User: The target is RNA 2'-phosphotransferase from Paenibacillus: MDKKTELSLSKFISKVLRHEAKRFGLDQDEDNFVNLTQFIQVIRQEFTGSASIVDIQYLLTSSEKQGIKRFQIEGDKVRATYKHTWKKGKQLNDNFTNDEL

The starting nanobody, numbered sequentially along its chain, is: QVQLQESGGGLVQAGGSLRLSCAASGTLDDVVLEGWYRQAPGKERELVASILYFGNIYYADSVKGRFTISRDNAKNTVYLQMNSLKPEDTAVYYCAVHELDIDKNGEPKEYWGQGTQVTVSS

Backbone model:
């Protein structure tokens, strides 16, 4: 996957998980997790570039900003992270967009 | 169509070991996740261990260090090695496979085994 597509894909993944989960029919739980497989299907459906399962799973596990993972896979579910997600777990400020990674 | 068959459950004393097997019949395409779930009486089903398509492995905190998930591609079989078993591990264990739908407008597919009972006595 070329670097332009990788950047575009990572931005799209972030946008969906942080801002548009409900728009795409993804139900977030109380900790902002959505079903991983449903999420990957949504990305396949809606991303305008080419993205394989391997590419999507790689970005979900490897994408970082400021040395902090941007996404978290936990078993069969996935969410976007915020700066405070990794410091104090599931604090209320995890949803503030100015802490966005 | 895929069918999943679990085996290897049974009664074991605390501290003992069991190995669960999940054999898949049919062709698996576009697999995202293969996993073991469990459900104790009166409780919600919970994910115990899983393997993602490219090999990333997850364990629930309650089983980490005691359980090991693995896959034999030649036999199309997923295993759960359960060591140092505790009474709280008593549950029906289900294997599951999550696939993307080939029609990108469709819903993902979930295949489930029939379940195998694991009972750990004190």
């Amino acid at each position: 996957m070329d670097k332009k597509t990788e950047l575009s894909l990572s931005k799209f993944i972030s946008k969906v998980l942080r801002h548009e989960a409900k728009r795409f029919g993804l139900d977030q739980d109380e900790d902002n997790f959505v079903n991983l497989t449903q999420f990957i299907q949504v990305i396949r459906q809606e991303f305008t570039g080419s993205a394989s399962i391997v590419d999507i799973q790689y970005l979900l596990t490897s994408s970082e900003k400021q040395g902090i993972k941007r996404f978290q896979i936990e078993g069969d579910k996935v969410r976007a992270t915020y700066k405070h997600t990794w410091k104090k777990g599931k604090q209320l400020n995890d949803n503030f967009t100015n802490d966005e990674l | 169509q895929v069918q999943l068959q679990e085996s290897g459950g049974g009664l074991v004393q605390a501290g003992g070991s069991l190995r669960l097997s999940c054999a898949a019949s049919g062709t698996l395409d576009d697999v995202v996740l293969e996993g073991w779930y469990r459900q104790a009486p009166g409780k919600e089903r919970e994910l115990v261990a899983s393997i993602l398509y490219f090999g990333n492995i997850y364990y629930a905190d309650s089983v980490k260090g005691r359980f090991t998930i693995s896959r034999d591609n030649a036999k199309n079989t997923v295993y759960l090695q359960m060591n140092s078993l505790k009474p709280e591990d008593t549950a029906v264990y289900y294997c599951a496979v999550h696939e993307l739908d080939i029609d990108k407008n469709g819903e993902p597919k979930e295949y489930w085994g029939q379940g195998t009972q694991v009972t750990v006595s004190s």

Model: Every structure and binding effect described here comes from a structure prediction model, not from a laboratory test.

User: Is Ser50 to Tyr with Lys104 to Ser expected to enhance or reduce the nanobody's affinity?

Model: It is expected to reduce it sharply. In the starting design, Ser50 in CDR2 grazes target Gly75, and Lys104 in CDR3 makes a backbone hydrogen bond to target Gln45. The mutant cannot be placed reliably on the target, so no new contacts explain the loss. The starting design remains the incumbent.

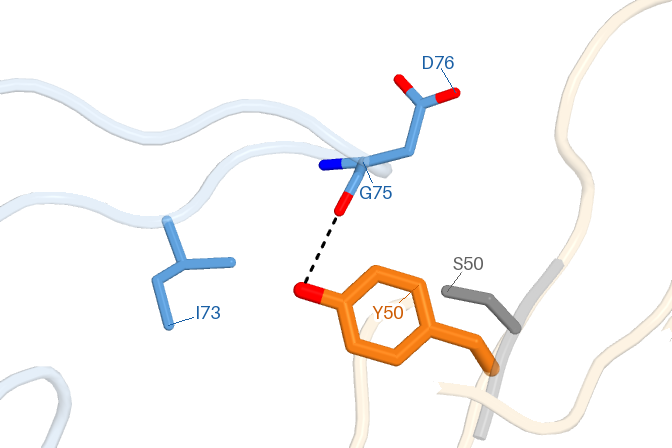
Ser50 to Tyr near target Ile73, Gly75 and Asp76, with the old side chain gray, the new one orange and target residues blue. Throughout, dashed lines are the polar contacts of just the one model drawn; the discussion ignores those that don't recur across predictions.

User: How does binding shift, if at all, with Asp30 to Ile and Leu100 to Tyr?

Model: Predicted binding shifts downward. Position 30 in CDR1 rests against target Ile53 either way. Leu100 in CDR3 sits among target Ile40, Gln41, Arg44 and Ile53, while tyrosine gives up Arg44 and hydrogen-bonds to the target's Thr37 backbone. Binder Val32 loses its packing on Thr37, so the larger ring may displace its neighbors.

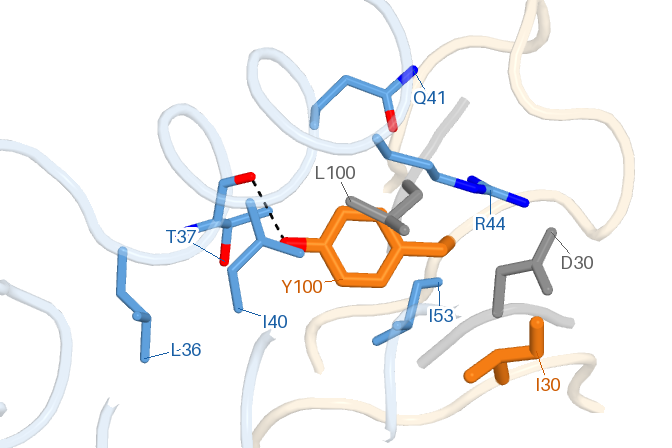
Leu100 to Tyr and Asp30 to Ile, with target Thr37, Ile40, Arg44 and Ile53.

User: What's the likely effect of Glu99 to Asp with Leu100 to Glu?

Model: Likely a large loss in predicted binding. Binder Glu99 only brushes target Thr37, whereas Leu100 covers a partly hydrophobic patch. No dependable pose emerges for the mutant. A charge beside the target's isoleucines is plausibly costly, though neither mutation is tested alone.

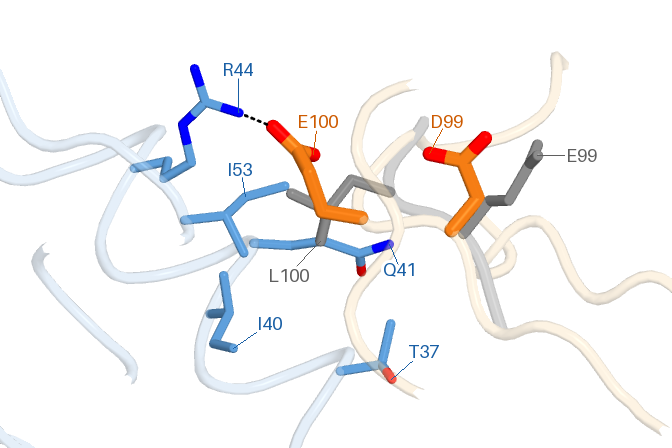
Leu100 to Glu and Glu99 to Asp, with target Thr37, Ile40 and Ile53.

User: Which direction does binding move with Phe54 to Tyr and Leu100 to Tyr?

Model: Steeply downward, in the prediction. The incumbent's Phe54, in CDR2, lies against target Gln57. The mutant adds a hydroxyl there and a bulky ring at position 100, but its placement is too uncertain to show what either does.

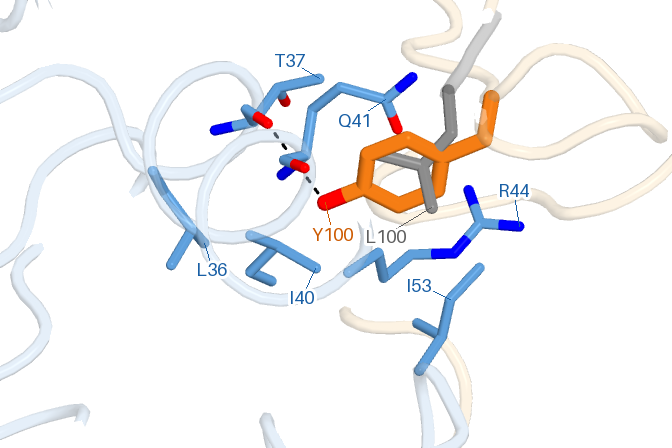
Leu100 to Tyr among target Ile40, Gln41, Arg44 and Ile53.

User: Is Val31 to Ile with Leu100 to Phe expected to enhance or reduce affinity?

Model: It is expected to reduce it greatly. Binder position 31 loses its faint touch on target Ile53. Phe100 trades target Arg44 for Thr37, and binder Asp101 loses its backbone hydrogen bond to target Gln41. Phenylalanine lacks tyrosine's hydroxyl, which suggests that ring bulk is itself a difficulty here.

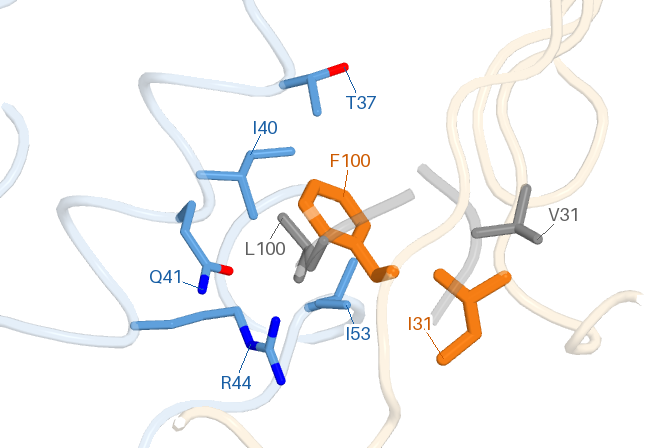
Leu100 to Phe and Val31 to Ile, with target Thr37, Ile40, Gln41 and Ile53.

User: Can you tell me how binding shifts with Tyr53 to Gly and Lys104 to Arg?

Model: It doesn't shift appreciably in the model, so the incumbent stays. Binder Tyr53 in CDR2 leans on target Ile53 and Val54, while glycine merely skims target Gln57. Arg104 keeps the backbone bond to target Gln45, adds one to Gln41 and lies along Arg44. The gains and losses may cancel.

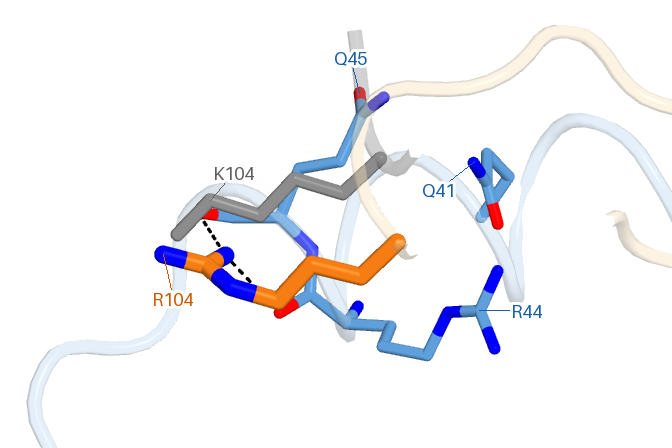
Lys104 to Arg beside target Gln41, Arg44 and Gln45.

User: What's the likely effect of Leu33 to Lys with Lys104 to Leu?

Model: A loss in binding is predicted. Lys33 in CDR1 keeps leucine's contact with target Asp76 and adds a salt bridge, and Leu104 adds packing against target Gln41, Arg44 and Gln45. However, binder Leu47 separates from Asp76, and binder Leu52 from target Leu36 and Ile73. That lost packing may outweigh the charge pairing.

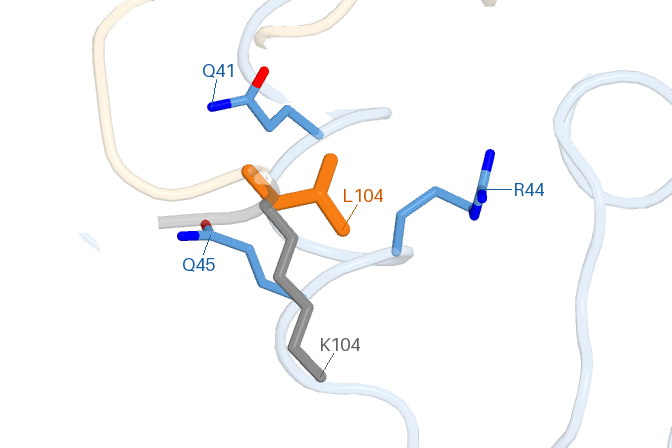
Lys104 to Leu beside target Gln41, Arg44 and Gln45.

User: Which way does binding move with Leu100 to Tyr and Lys104 to Arg?

Model: Downward, as modelled. Arg104 engages target Gln45, but Tyr100 lacks leucine's contacts with target Ile40 and Gln41, and binder Tyr53 leaves target Ile53 and Val54. Since Arg104 also appears in a neutral mutant, suspicion falls on Tyr100, without proof.

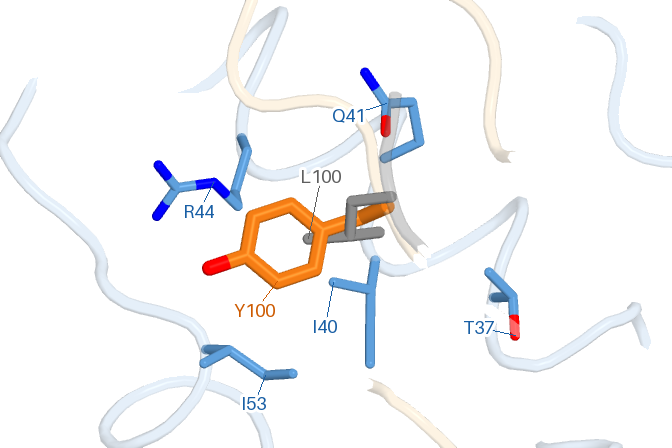
Leu100 to Tyr with target Ile40, Gln41, Arg44 and Ile53.

User: Should Ile102 to Val with Pro108 to Phe enhance or reduce affinity?

Model: It is expected to reduce it. Within CDR3, position 102 hardly reaches target Arg44 either way. Pro108 nestles against target Thr37, Gln38 and Gln41, and phenylalanine loses Gln41. Proline's compact, rigid ring may help hold the loop against this helix.

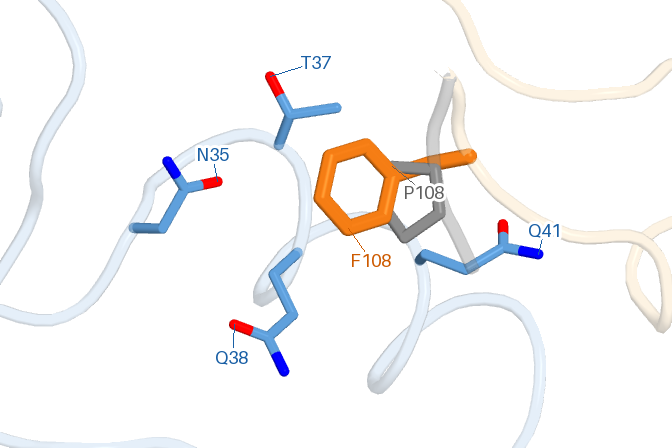
Pro108 to Phe near target Thr37, Gln38 and Gln41.

User: How does binding shift, if at all, with Tyr53 to Ala and Pro108 to Asp?

Model: Computed binding shifts downward. Ala53 makes a backbone hydrogen bond to target Gln57 but lacks tyrosine's packing, and Asp108 holds no lasting contact. Because a mutant with glycine at 53 is tolerated, losing the proline seems the likelier cause.

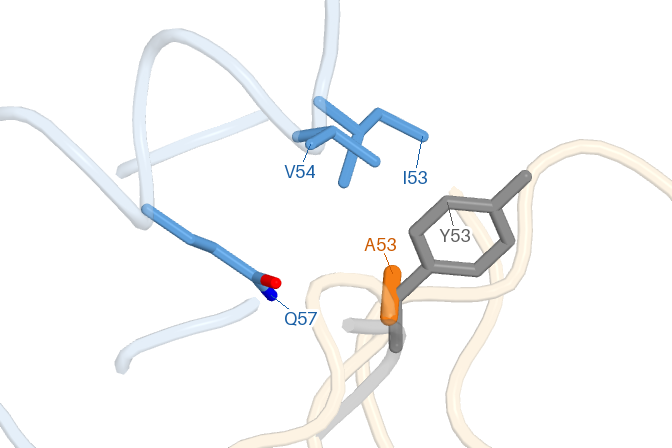
Tyr53 to Ala near target Ile53, Val54 and Gln57.

User: What's the likely effect of Tyr53 to Lys with Pro108 to Ala?

Model: Likely a severe loss, according to the prediction. No trustworthy bound arrangement appears. Lysine brings charge to where tyrosine meets the target's hydrophobic Ile53 and Val54, and alanine may loosen CDR3, but both explanations are inferences.

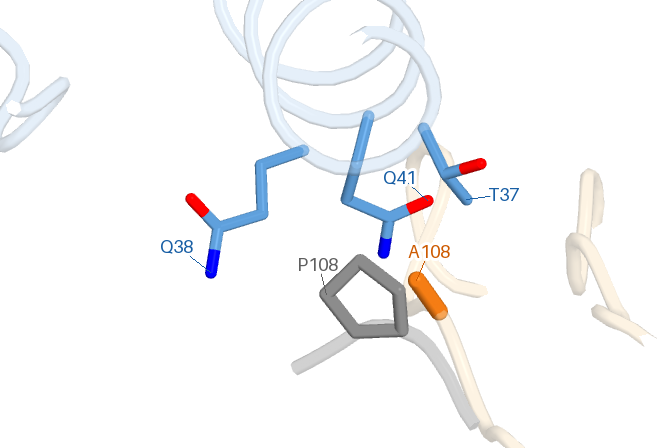
Pro108 to Ala, overlaid on the incumbent's pose, with target Thr37, Gln38 and Gln41.

User: Which direction does binding move with Ser50 to Glu and Asp101 to Tyr?

Model: Far downward, in the model. The incumbent's Asp101 bonds through its backbone to target Gln41, and its Ser50 lies by target Gly75. The mutant's contacts cannot be read with confidence, although glutamate might be repelled by nearby target Asp76.

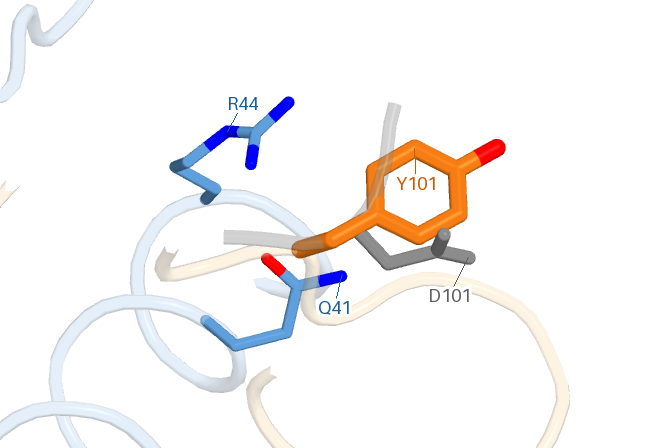
Asp101 to Tyr, overlaid on the incumbent's pose, with target Gln41 and Arg44.

User: Is Asp30 to Glu with Phe54 to Leu expected to enhance or reduce affinity?

Model: It is expected to enhance it, and this mutant becomes the incumbent. Where Asp30 rests on target Ile53, the longer Glu30 reaches target Arg44 and forms a salt bridge. Leu54 keeps the contact with target Gln57, adds a backbone hydrogen bond to it and also meets target Tyr58. Binder Val32 gains target Ile53, though binder Asp101 loses its bond to Gln41. Charge pairing, a closer fit or both could be responsible.

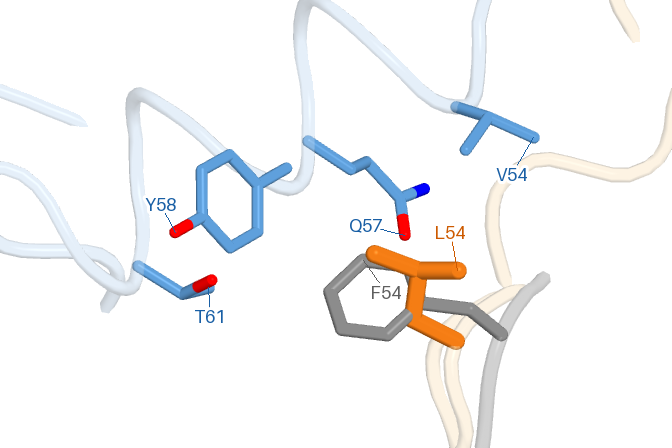
Phe54 to Leu among target Val54, Gln57, Tyr58 and Thr61.

User: How does binding shift when this incumbent takes Leu100 to Val and Gly106 to Tyr?

Model: Predicted binding shifts upward, and both mutations carry forward. The smaller Val100 retains target Ile40 and Gln41 while releasing Arg44 and Ile53. Gly106 in CDR3 offers backbone hydrogen bonds to target Gln41 and Gln45, whereas Tyr106 lies across Gln41, Arg44 and Gln45. Binder Glu30 now also touches target Ile53, and binder Asn105 packs against Gln45. A broad ring plausibly suits those long side chains, but the credit cannot be divided between the mutations.

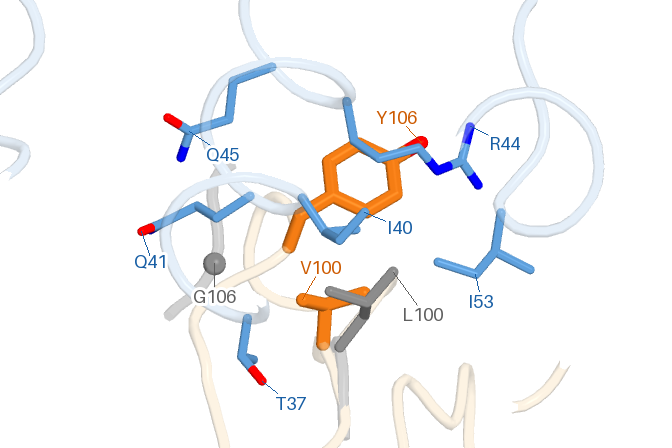
Leu100 to Val and Gly106 to Tyr, with target Ile40, Gln41, Arg44 and Gln45.

User: What's the likely effect of adding Ser50 to Gly and Tyr53 to Trp?

Model: Likely a large drop in computed binding. Gly50 loses serine's light touch on target Gly75. Trp53 keeps target Ile53 and Val54, extends its packing to Ile40 and Gln57, and hydrogen-bonds to Gln57 and the Ile53 backbone. Binder Leu52 loses Gln57, but the contacts do not explain so large a decline.

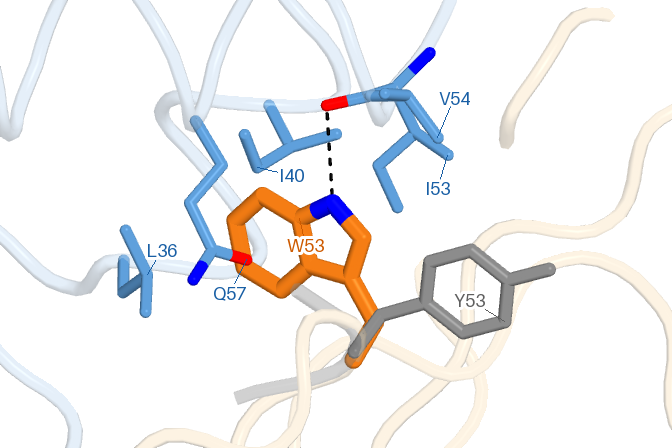
Tyr53 to Trp among target Ile40, Ile53, Val54 and Gln57.

User: Which way does binding move with the binder's Tyr58 to Leu and Asn105 to Phe?

Model: Sharply downward, by prediction. Binder Tyr58 in CDR2 spans target Glu74 and Gly75, while leucine reaches only Gly75. Phe105 exchanges asparagine's packing and backbone bond at target Gln45 for glancing contacts. Binder Val100 also loses target Ile40, and Tyr106 loses Gln41, suggesting a less settled CDR3 despite gains around target Gly75 and Asp76.

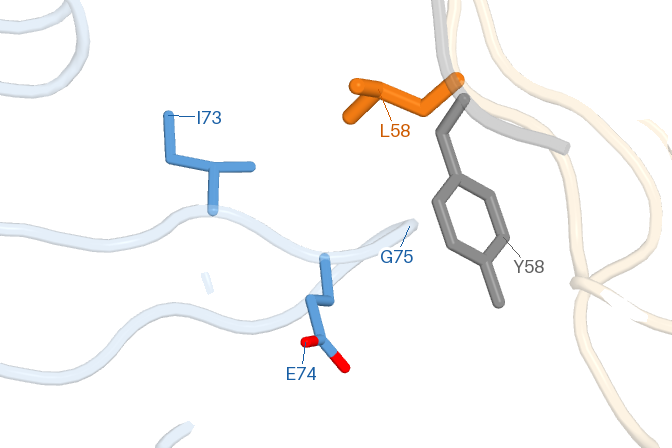
Binder Tyr58 to Leu beside target Ile73, Glu74 and Gly75.

User: Is Leu54 to Val with Pro108 to Tyr expected to enhance or reduce affinity?

Model: It is expected to reduce it greatly. The binder's new valine keeps target Gln57 but swaps target Tyr58 for target Val54. Tyr108 meets the same residues as proline, yet binder Leu52, Val100 and Asn105 lose packing on target Gln57, Ile40 and Gln45, respectively. The cost may lie in these disturbed neighbors.

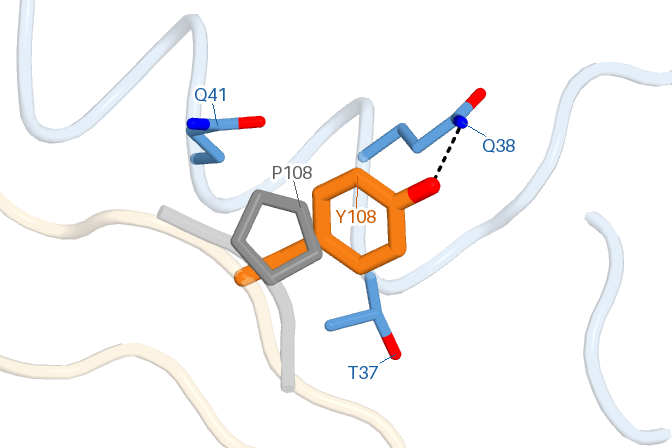
Pro108 to Tyr near target Thr37, Gln38 and Gln41.

User: Which design comes out best overall?

Model: The incumbent carrying Asp30 to Glu, Phe54 to Leu, Leu100 to Val and Gly106 to Tyr. It is predicted to bind better than the starting design, with a confidently modelled interface. Its sequence is: QVQLQESGGGLVQAGGSLRLSCAASGTLDEVVLEGWYRQAPGKERELVASILYLGNIYYADSVKGRFTISRDNAKNTVYLQMNSLKPEDTAVYYCAVHEVDIDKNYEPKEYWGQGTQVTVSS

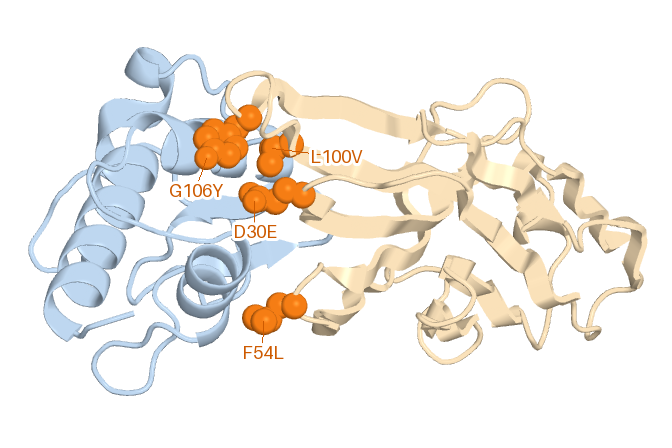
The whole final complex, with the target pale blue, the binder pale orange and side chains that differ from the start as orange spheres.

User: What does this target want from a binder?

Model: Along the target helix from Leu36 to Gln45, the predictions favor compact nonpolar side chains at binder Val32, Val100 and Pro108, an aromatic ring at 106, Asn105 beside target Gln45, and an acid at 30 long enough to reach target Arg44. Target Gln57 takes backbone hydrogen bonds from binder Val32, Tyr53 and Leu54, with Leu52 packed alongside. Binder Leu33, Tyr37, Leu47 and Tyr58 cover the target from Glu74 to Asp76.

Because the mutations come in pairs, lessons about single positions remain inferences. The predictions disfavor mutants with an aromatic or acidic residue at binder position 100, every tested replacement of Ser50 or Pro108, and the joint loss of binder Tyr58 and Asn105. They also caution against adding a salt bridge or a larger ring at the expense of the surrounding packing.